# Designing a minibinder against a bacterial glyoxalase-family enzyme

The target is a bacterial enzyme of the catechol 2,3-dioxygenase-like lactoylglutathione lyase family.

Target sequence: MAARIRSLVAFAHVADVARSIRFYADLGFRAARTVPPGGTAPVWAWLESEAARLMLGQASAPVDPSAQAVLFYLYVDDVRASHAALVRLGHAPGPIRHPPHMPGGEFRLEDPDGYVLMLAQADAGANNR

Starting minibinder sequence: GEIRLLSAEVDGNLKFYKYFLDAKSGNPLTVYVVIIDLDPEDPDPNKALLVLVFPFDKNGKELKAHEFTSSKPEEAALAVLRALLAEVD

Predicted structure:
């Protein structure tokens, strides 16, 4: 049978895995597994949020936040609620915008290593004010 | 020196192994191995799995990690462990 892609899981290399775990927890990801397990200085993490999966790994070289060549689209149930919650937690998300291809709304957020996250309204939020 | 398996755990599509590399030099390593099946619905017994090897020195400092794929992930991980032991023996 010809290969068909069934899923995609990013492995983001970061300067500080523990810091990134805390950052992504504010987005609703939990660190389901870490290496070392149960410690305060993990070098790898398997993150989960609903069906979403993300691996974090300790970068072997200094991370340049200005040179990240990939960004992630993250679909959320309520883009306005997510934006407000991130502001309350002390993050600096960009303003919610409604480009023609995302009328439900989206906003930009940078993680600690300069990976750009676009938090976008999942289809269920078509009635978006 | 000697490679000792300290623990093994399967958690869904993830397998976790903890090893102790008892080097003759007196500089042992603790090594965590993670084996990841990124497509668990594929029944092919020969599919390549992601293998991650995280060595730590006796002081708990992370050494160079290894990342690769293998259709025989446990054997490939042990080959990496033997190479690591040879470097510190």
């Amino acid at each position: 049978m010809a290969a068909r892609i069934r899923s995609l899981v990013a492995f983001a290399h970061v300067a500080d895995v523990a810091r990134s775990i805390r950052f992504y927890a504010d987005l609703g990801f939990r660190a389901a597994r870490t290496v070392p397990p149960g410690g305060t200085a993990p070098v790898w993490a398997w993150l989960e949020s609903e069906a979403a999966r993300l691996m974090l790994g300790q970068a072997s070289a200094p991370v340049d936040p200005s040179a990240q060549a990939v960004l992630f689209y993250l679909y959320v149930d309520d883009v306005r609620a997510s934006h407000a919650a991130l502001v309350r937690l002390g993050h600096a998300p960009g303003p919610i915008r409604h480009p023609p291809h995302m009328p439900g709304g989206e906003f930009r957020l940078e993680d600690p290593d300069g990976y750009v996250l676009m938090l976008a309204q999942a289809d269920a939020g078509a009635n978006n004010r | 020196g000697e490679i000792r398996l300290l623990s093994a755990e399967v958690d869904g599509n993830l397998k976790f192994y903890k090893y102790f590399l008892d080097a003759k030099s007196g500089n042992p390593l603790t090594v965590y191995v993670v084996i990841i099946d990124l497509d668990p619905e594929d029944p092919d017994p020969n599919k390549a799995l992601l293998v991650l090897v995280f060595p730590f020195d006796k002081n708990g400092k992370e050494l160079k990690a290894h990342e690769f794929t293998s259709s025989k992930p446990e054997e490939a991980a042990l080959a990496v462990l033997r190479a690591l032991l040879a470097e510190v023996d």

All structures and binding outcomes here are computed predictions, not laboratory measurements.

## Contacts around target Trp44 and Trp46

The first candidate makes the binder substitutions Leu38→Arg and Leu50→Asp. With these, affinity is predicted to fall below that of the starting design. Leu38 lies in a loop against target Val9 and Trp46, and Leu50, on strand 4, rests on target Met55. Arg38 keeps a backbone hydrogen bond to target Ser7, but both charged side chains give up the nonpolar contacts, and binder Ile36 loses target Trp44. Charge appears to suit this greasy surface poorly.

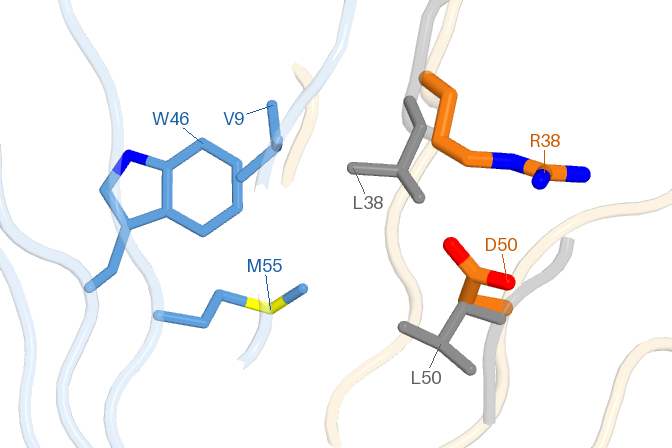
Leu38→Arg and Leu50→Asp near target Val9, Trp46 and Met55, with old side chains gray, new ones orange and target residues blue. The close-ups each come from a single predicted structure, whose polar contacts are dashed; the text follows the consensus of the predictions, so the two can differ.

In the model, Phe16→Leu with Ile36→Leu leaves the binder worse at binding. On strand 3, Leu36 touches target Trp44 and Trp46 just as isoleucine does. The larger change is on strand 2, where Phe16 spans target Arg33, Val35 and Trp44 but leucine reaches only Pro37. Losing the broad ring is the likelier cause.

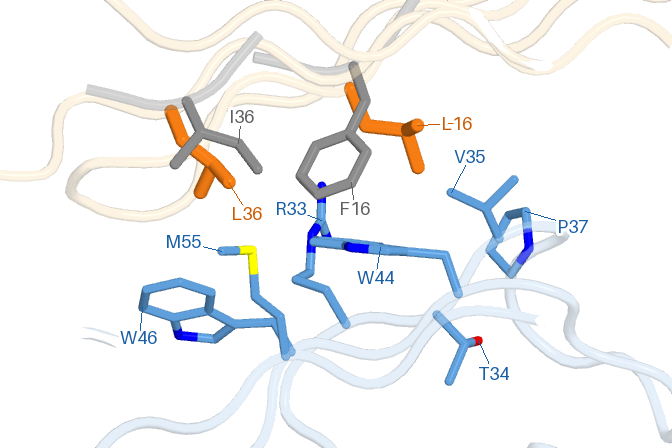
Phe16→Leu and Ile36→Leu with target Arg33, Val35, Pro37, Trp44 and Trp46.

When Leu14→Glu and Phe56→Tyr are introduced, the predicted complex is much weaker. Leu14, on strand 2, covers target Trp46, whereas glutamate only grazes that ring and target Arg33, forming no salt bridge. On strand 4, Tyr56 keeps the phenylalanine's contact with target Pro36 but loses Val43. Both add polarity at nonpolar contacts, and either could be costly.

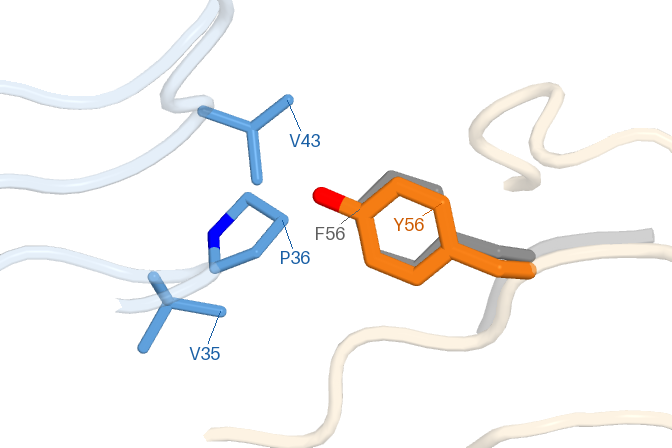
Phe56→Tyr beside target Val35, Pro36 and Val43.

## The margins of the interface

Checked in silico, Glu62→Phe with Glu67→Trp looks like an upgrade. The loop residue Glu62 lies against target Val43; phenylalanine keeps that contact and extends to Gln58. On strand 5, Trp67 trades the glutamate's contact with target Phe11 for one with His13. A ring plausibly suits the valine better than a carboxylate does, though the pair shares the credit. Both substitutions carry forward in the best design so far.

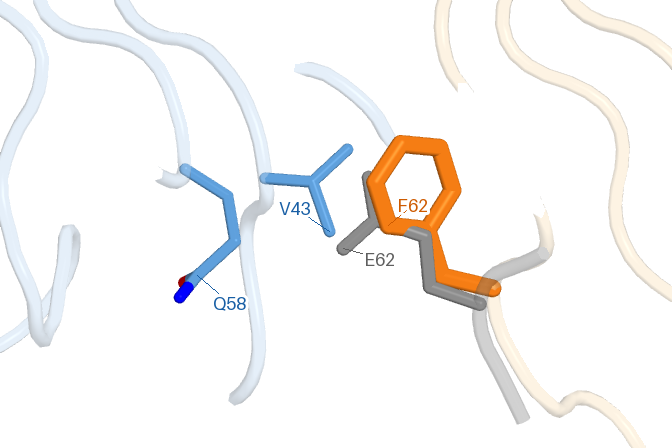
Glu62→Phe beside target Val43 and Gln58.

Swapped into that design, Glu9→Pro and Leu50→Val impair predicted binding. Proline removes a salt bridge from strand 1 to target Arg33 and lacks the backbone NH used in strand pairing. Leu50 by now only brushes target Met55, and the shorter valine makes no lasting contact. Binder Ile36 again loses target Trp44, as in the earlier candidate that changed position 50.

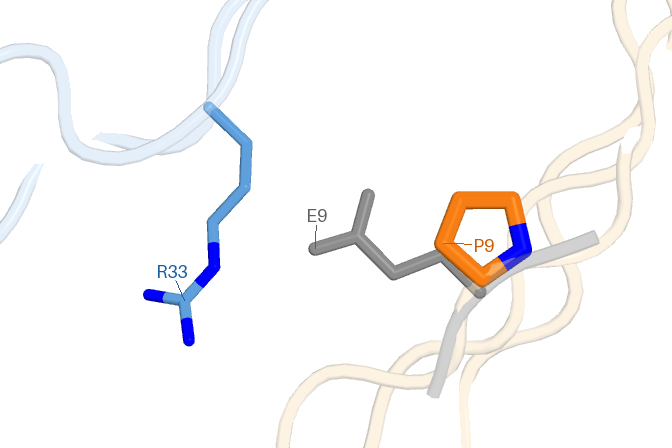
Glu9→Pro beside target Arg33.

## Target Arg33 and its hydrophobic neighbors

Phe16→Tyr, Tyr32→Phe and Leu38→Asn are evaluated together and hurt modelled binding badly. Tyr16 hydrogen-bonds to target Arg33 but leaves Trp44. Phe32, on strand 3, retains the tyrosine's contacts with target Val35, Pro36 and Pro37. Asn38, like Arg38 earlier, keeps the backbone bond to target Ser7 while losing Val9 and Trp46. The new hydrogen bond seems poor compensation for the lost tryptophan contacts.

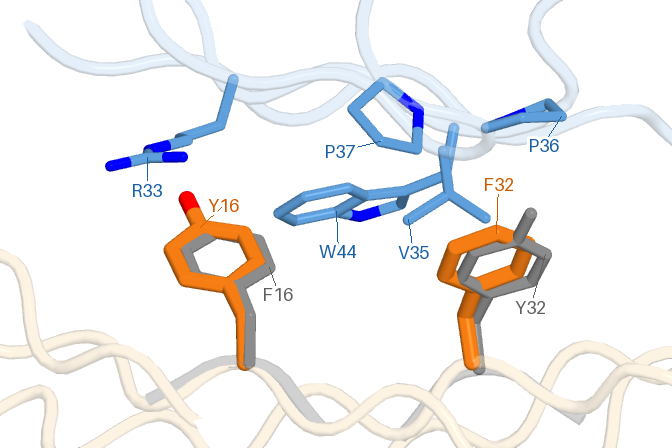
Tyr32→Phe and Phe16→Tyr with target Arg33, Val35, Pro36, Pro37 and Trp44.

With Leu14→Met, Tyr19→Phe and Ile36→Val, affinity is expected to stay about the same. Methionine reproduces the leucine's contacts with target Arg33 and Trp46, and position 19, on strand 2, has no stable contact in either form. Val36 loses target Trp44 but holds Trp46, while binder Leu50 settles onto target Met55. These conservative substitutions appear tolerated, but none is kept.

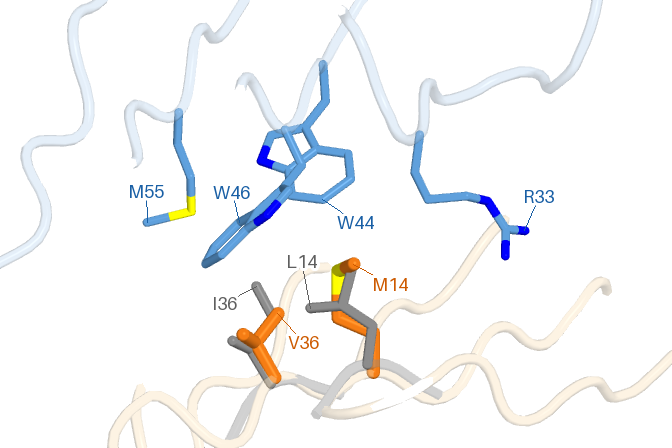
Leu14→Met and Ile36→Val with target Arg33, Trp44, Trp46 and Met55.

Glu9→Tyr, Asp11→Ser and Phe54→Leu appear to leave the modelled binder far worse at binding. Both strand 1 salt bridges to target Arg33 disappear: Tyr9 makes no steady contact, although Ser11 still touches and hydrogen-bonds to the arginine. On strand 4, Phe54 covers target Val35, Val43 and Trp44, while leucine reaches only Val35. Lost charge pairing and lost packing may both contribute.

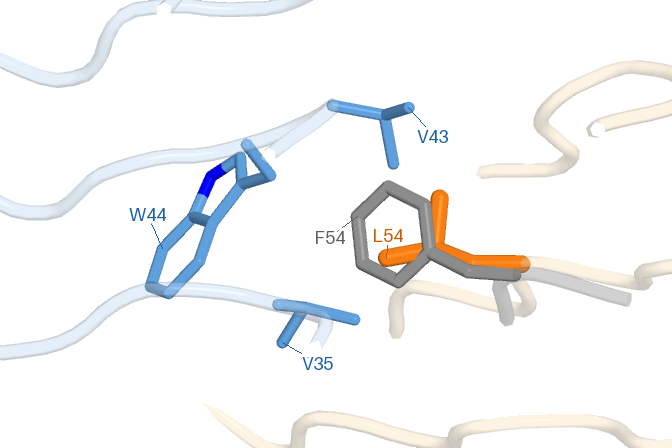
Phe54→Leu with target Val35, Val43 and Trp44.

Introducing Asn13→Tyr, Phe16→Tyr and Val34→Asp greatly weakens the predicted complex. In its loop, Asn13 hardly reaches target Trp46; tyrosine lies against it and hydrogen-bonds to it and to Glu48. However, Tyr16 again leaves target Trp44, and Asp34, on strand 3, merely skims the ring that valine rests on. Binder Asp11 also loses its salt bridge, and Phe54 loses target Val43. A carboxylate in this nonpolar center probably pays heavily for shedding water.

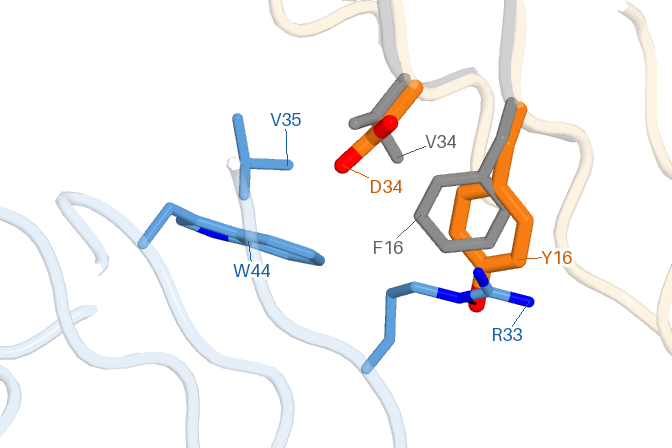
Phe16→Tyr and Val34→Asp with target Arg33, Val35 and Trp44.

Phe16→Leu with Phe54→Ala looks like a major downgrade in silico. Leu16 once more trades target Arg33 and Trp44 for Pro37, and Ala54 scarcely reaches target Val35 and Val43. Binder Leu14 shifts onto target Trp44, but both it and Ile36 lose Trp46. Removing both rings seems to disturb packing well beyond their own positions.

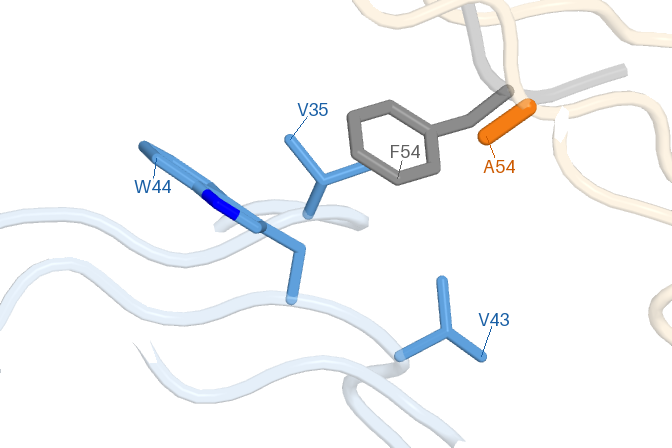
Phe54→Ala with target Val35, Val43 and Trp44.

Placed in the best design so far, Asp11→Ser and Phe16→Tyr reduce computed binding. Serine gives up the salt bridge and only brushes target Arg33. This time Tyr16 hydrogen-bonds to the backbone of target Thr34 and lies against Val35 and Pro37. Whichever partner its hydroxyl finds, tyrosine leaves target Trp44, which suggests that it cannot simply stand in for phenylalanine here.

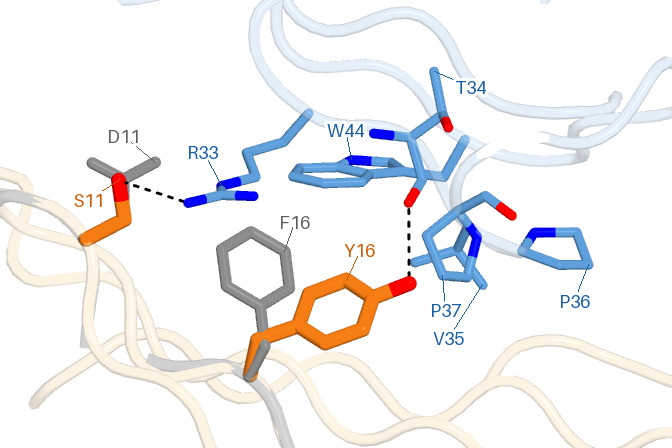
Phe16→Tyr and Asp11→Ser with target Arg33, Thr34, Val35, Pro37 and Trp44.

## The binder's sheet and the target's aromatic residues

Evaluated together, Leu6→Glu, Leu14→Met and Trp67→Glu help predicted binding. Position 6, on strand 1, has no steady target contact before or after. Met14 keeps the leucine's hold on target Trp46 but not Arg33. The restored Glu67 lies against target Phe11 and hydrogen-bonds to His13, which tryptophan only packs against. Elsewhere, binder Glu41 gains a salt bridge to target Arg6, and Leu50 regains Met55. The new polar contacts may explain the gain, but no substitution is isolated. All three join Phe62 in the best design so far.

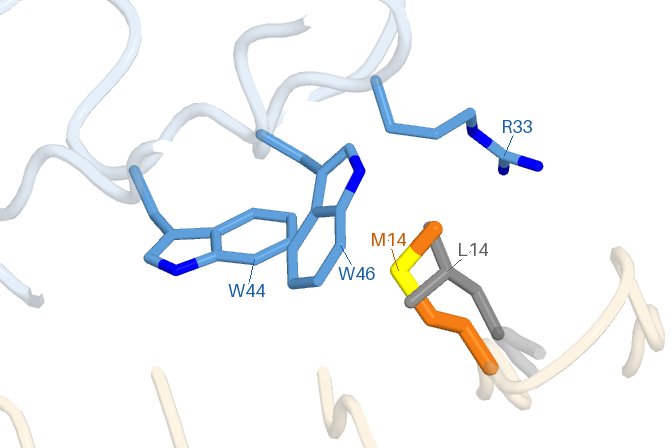
Leu14→Met with target Arg33, Trp44 and Trp46.

With Met14→Tyr and Leu52→Phe, predicted affinity drops sharply. Locally, both look productive: Tyr14 adds a hydrogen bond to the contact with target Trp46, and Phe52, on strand 4, adds target Met55 to the leucine's Phe11 and Trp44. Yet binder Phe16 loses target Trp44, Leu38 loses Val9, and Glu67 loses its bond to His13. The larger rings may push their neighbors out of register.

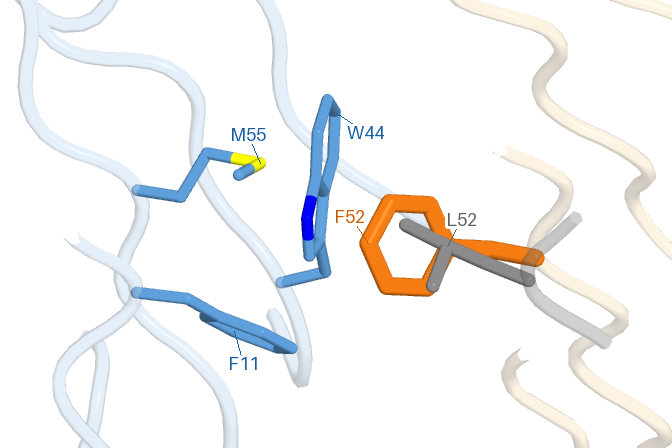
Leu52→Phe with target Phe11, Trp44 and Met55.

In the model, Phe16→Glu with Phe56→His makes a poorer binder. Glu16 forms a salt bridge with target Arg33 but abandons Trp44, and the more polar His56 only skims target Pro36 and Val43. Binder Met14 picks up target Arg33 and Trp44, yet neither that nor the added charge pair appears to replace the phenylalanines.

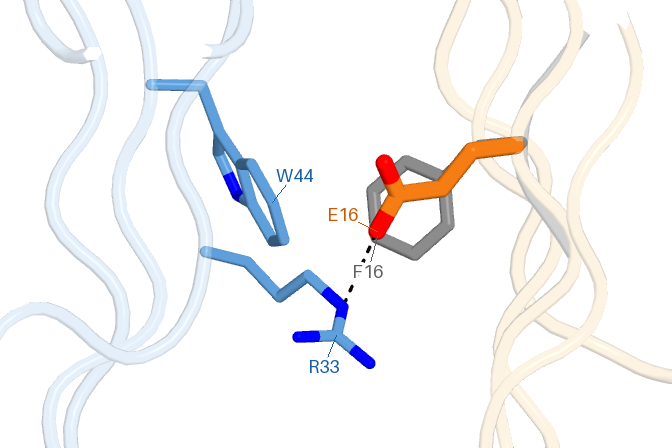
Phe16→Glu with target Arg33 and Trp44.

When Tyr32→Gln and Ile36→Trp are introduced, the computed complex is far weaker. Gln32 keeps target Val35 but loses Pro36 and Pro37, whose rings make good partners for an aromatic side chain. Trp36 keeps target Trp46 and exchanges Trp44 for Val9 and Met55, while binder Leu38 loses both Val9 and Trp46. The bulky tryptophan seems to displace that neighbor.

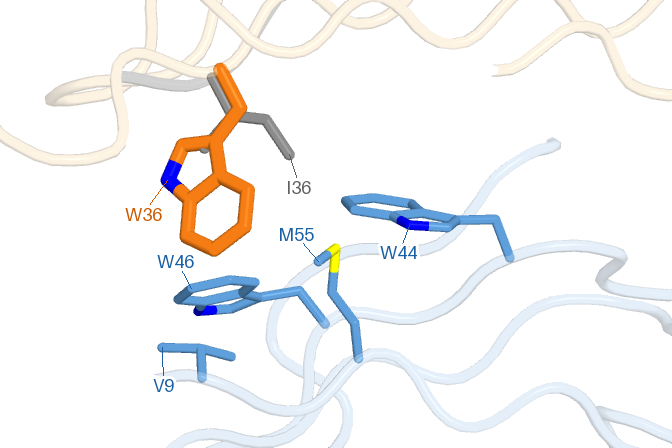
Ile36→Trp with target Val9, Trp44, Trp46 and Met55.

Checked in silico, Phe16→Ile, Ile36→Asn and Glu41→Asp amount to a large downgrade. Ile16 retains only target Arg33, and polar Asn36 just grazes Trp46, so both positions release Trp44. In the loop, Asp41 has a backbone hydrogen bond with target Arg6 in place of the salt bridge. Binder Leu38 also loses target Val9. Thinner packing over the tryptophans probably accounts for part of the decline.

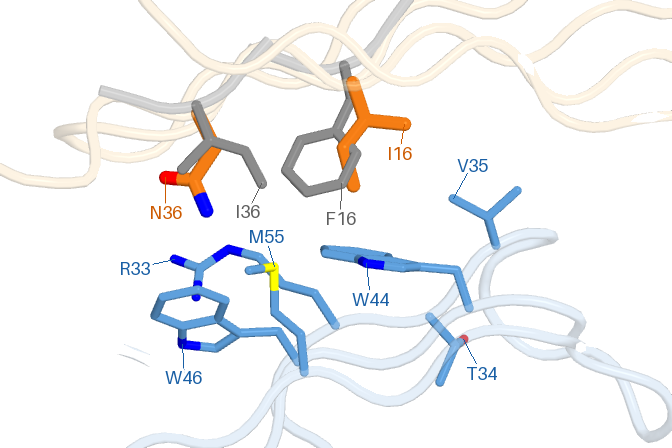
Phe16→Ile and Ile36→Asn with target Arg33, Val35, Trp44, Trp46 and Met55.

## The target's arginines and the surface between them

Swapping Asp11→Asn and Asp39→Asn into the best design so far impairs modelled binding. Asn11 still lies against target Arg33, and the loop residue Asn39 against target Arg6, but both salt bridges are gone. Because asparagine nearly matches aspartate in shape, the comparison points to negative charge as useful at one or both sites.

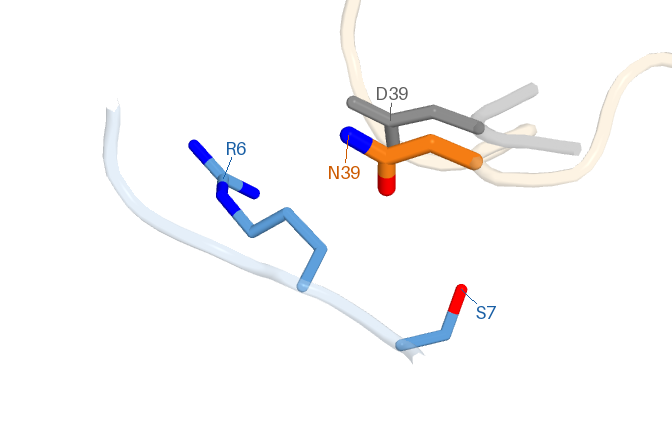
Asp39→Asn with target Arg6 and Ser7.

On evaluation, Phe16→Met with Phe54→Val hurts predicted binding severely. Met16 moves from target Arg33 and Trp44 to Val35 and Pro37, and Val54 keeps only Val35, losing Val43 and Trp44. Binder Met14 reaches over to target Arg33 and Trp44 without rescuing the result. Hydrophobicity alone seems insufficient where the flat rings sit.

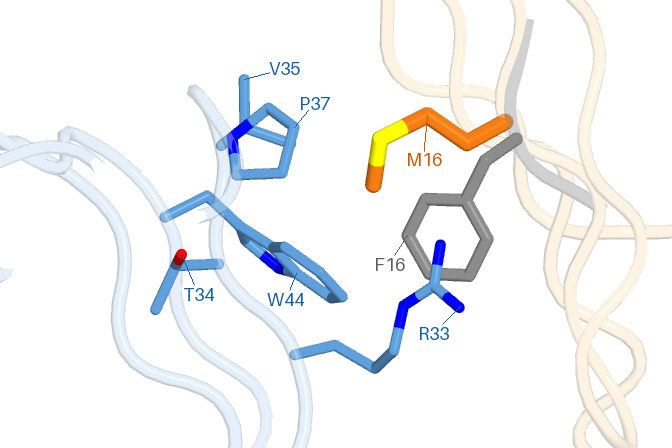
Phe16→Met with target Arg33, Val35, Pro37 and Trp44.

With Met14→Trp, Glu41→Asp and Leu52→Ile, affinity is expected to decrease greatly. Trp14 adds target Arg33 to its Trp46 contact, and Ile52 preserves the contacts with target Phe11 and Trp44. The shorter Asp41 barely reaches target Arg6. As in the Tyr14 candidate, binder Phe16 loses target Trp44 and Leu38 loses Val9, suggesting crowding by a ring at position 14, although both candidates also alter position 52.

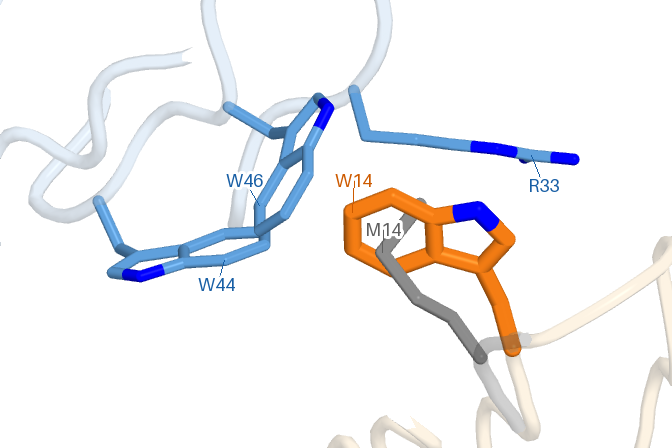
Met14→Trp with target Arg33, Trp44 and Trp46.

## The complete interface

The best design overall differs from the start by Leu6→Glu, Leu14→Met and Glu62→Phe, with position 67 back at glutamate. It is predicted to bind far better than the starting design, and its interface is modelled with confidence.

Final minibinder sequence: GEIRLESAEVDGNMKFYKYFLDAKSGNPLTVYVVIIDLDPEDPDPNKALLVLVFPFDKNGKFLKAHEFTSSKPEEAALAVLRALLAEVD

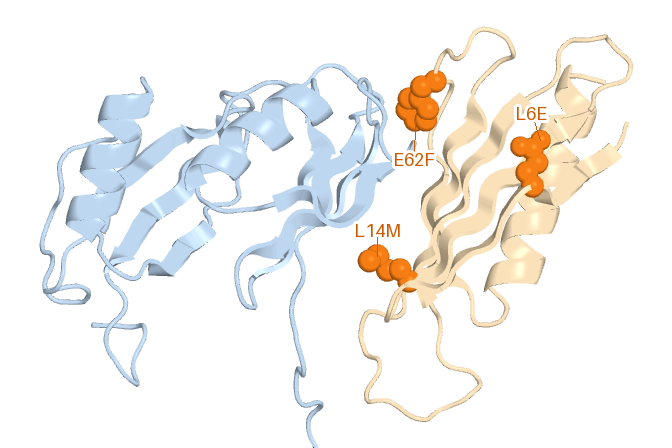
The final complex, with the target pale blue, the binder pale orange and the side chains that differ from the start as orange spheres.

Every candidate combines substitutions, so preferences at single positions are inferences. The predictions favor a closely fitted hydrophobic center over target Trp44 and Trp46. Binder positions 16 and 54 appear to need phenylalanine, since every replacement tried loses target Trp44. Around them, medium-sized nonpolar side chains fit best: methionine or leucine at 14, valine at 34, isoleucine or valine at 36, and leucine at 38, 50 and 52. Aromatic rings at binder positions 32, 56 and 62 cover the target's Val35–Pro37 stretch and Val43.

At the rim, the predictions favor acidic residues: binder Glu9 and Asp11 for target Arg33, Asp39 and the longer-reaching Glu41 for target Arg6, and Glu67 for target His13. They disfavor neutralizing the arginines' partners, putting polar groups into the center, shrinking the phenylalanines, and fitting large rings at binder positions 14, 36 or 52. In these models, a new hydrogen bond or contact does not pay off when it comes with lost packing on the target's tryptophans.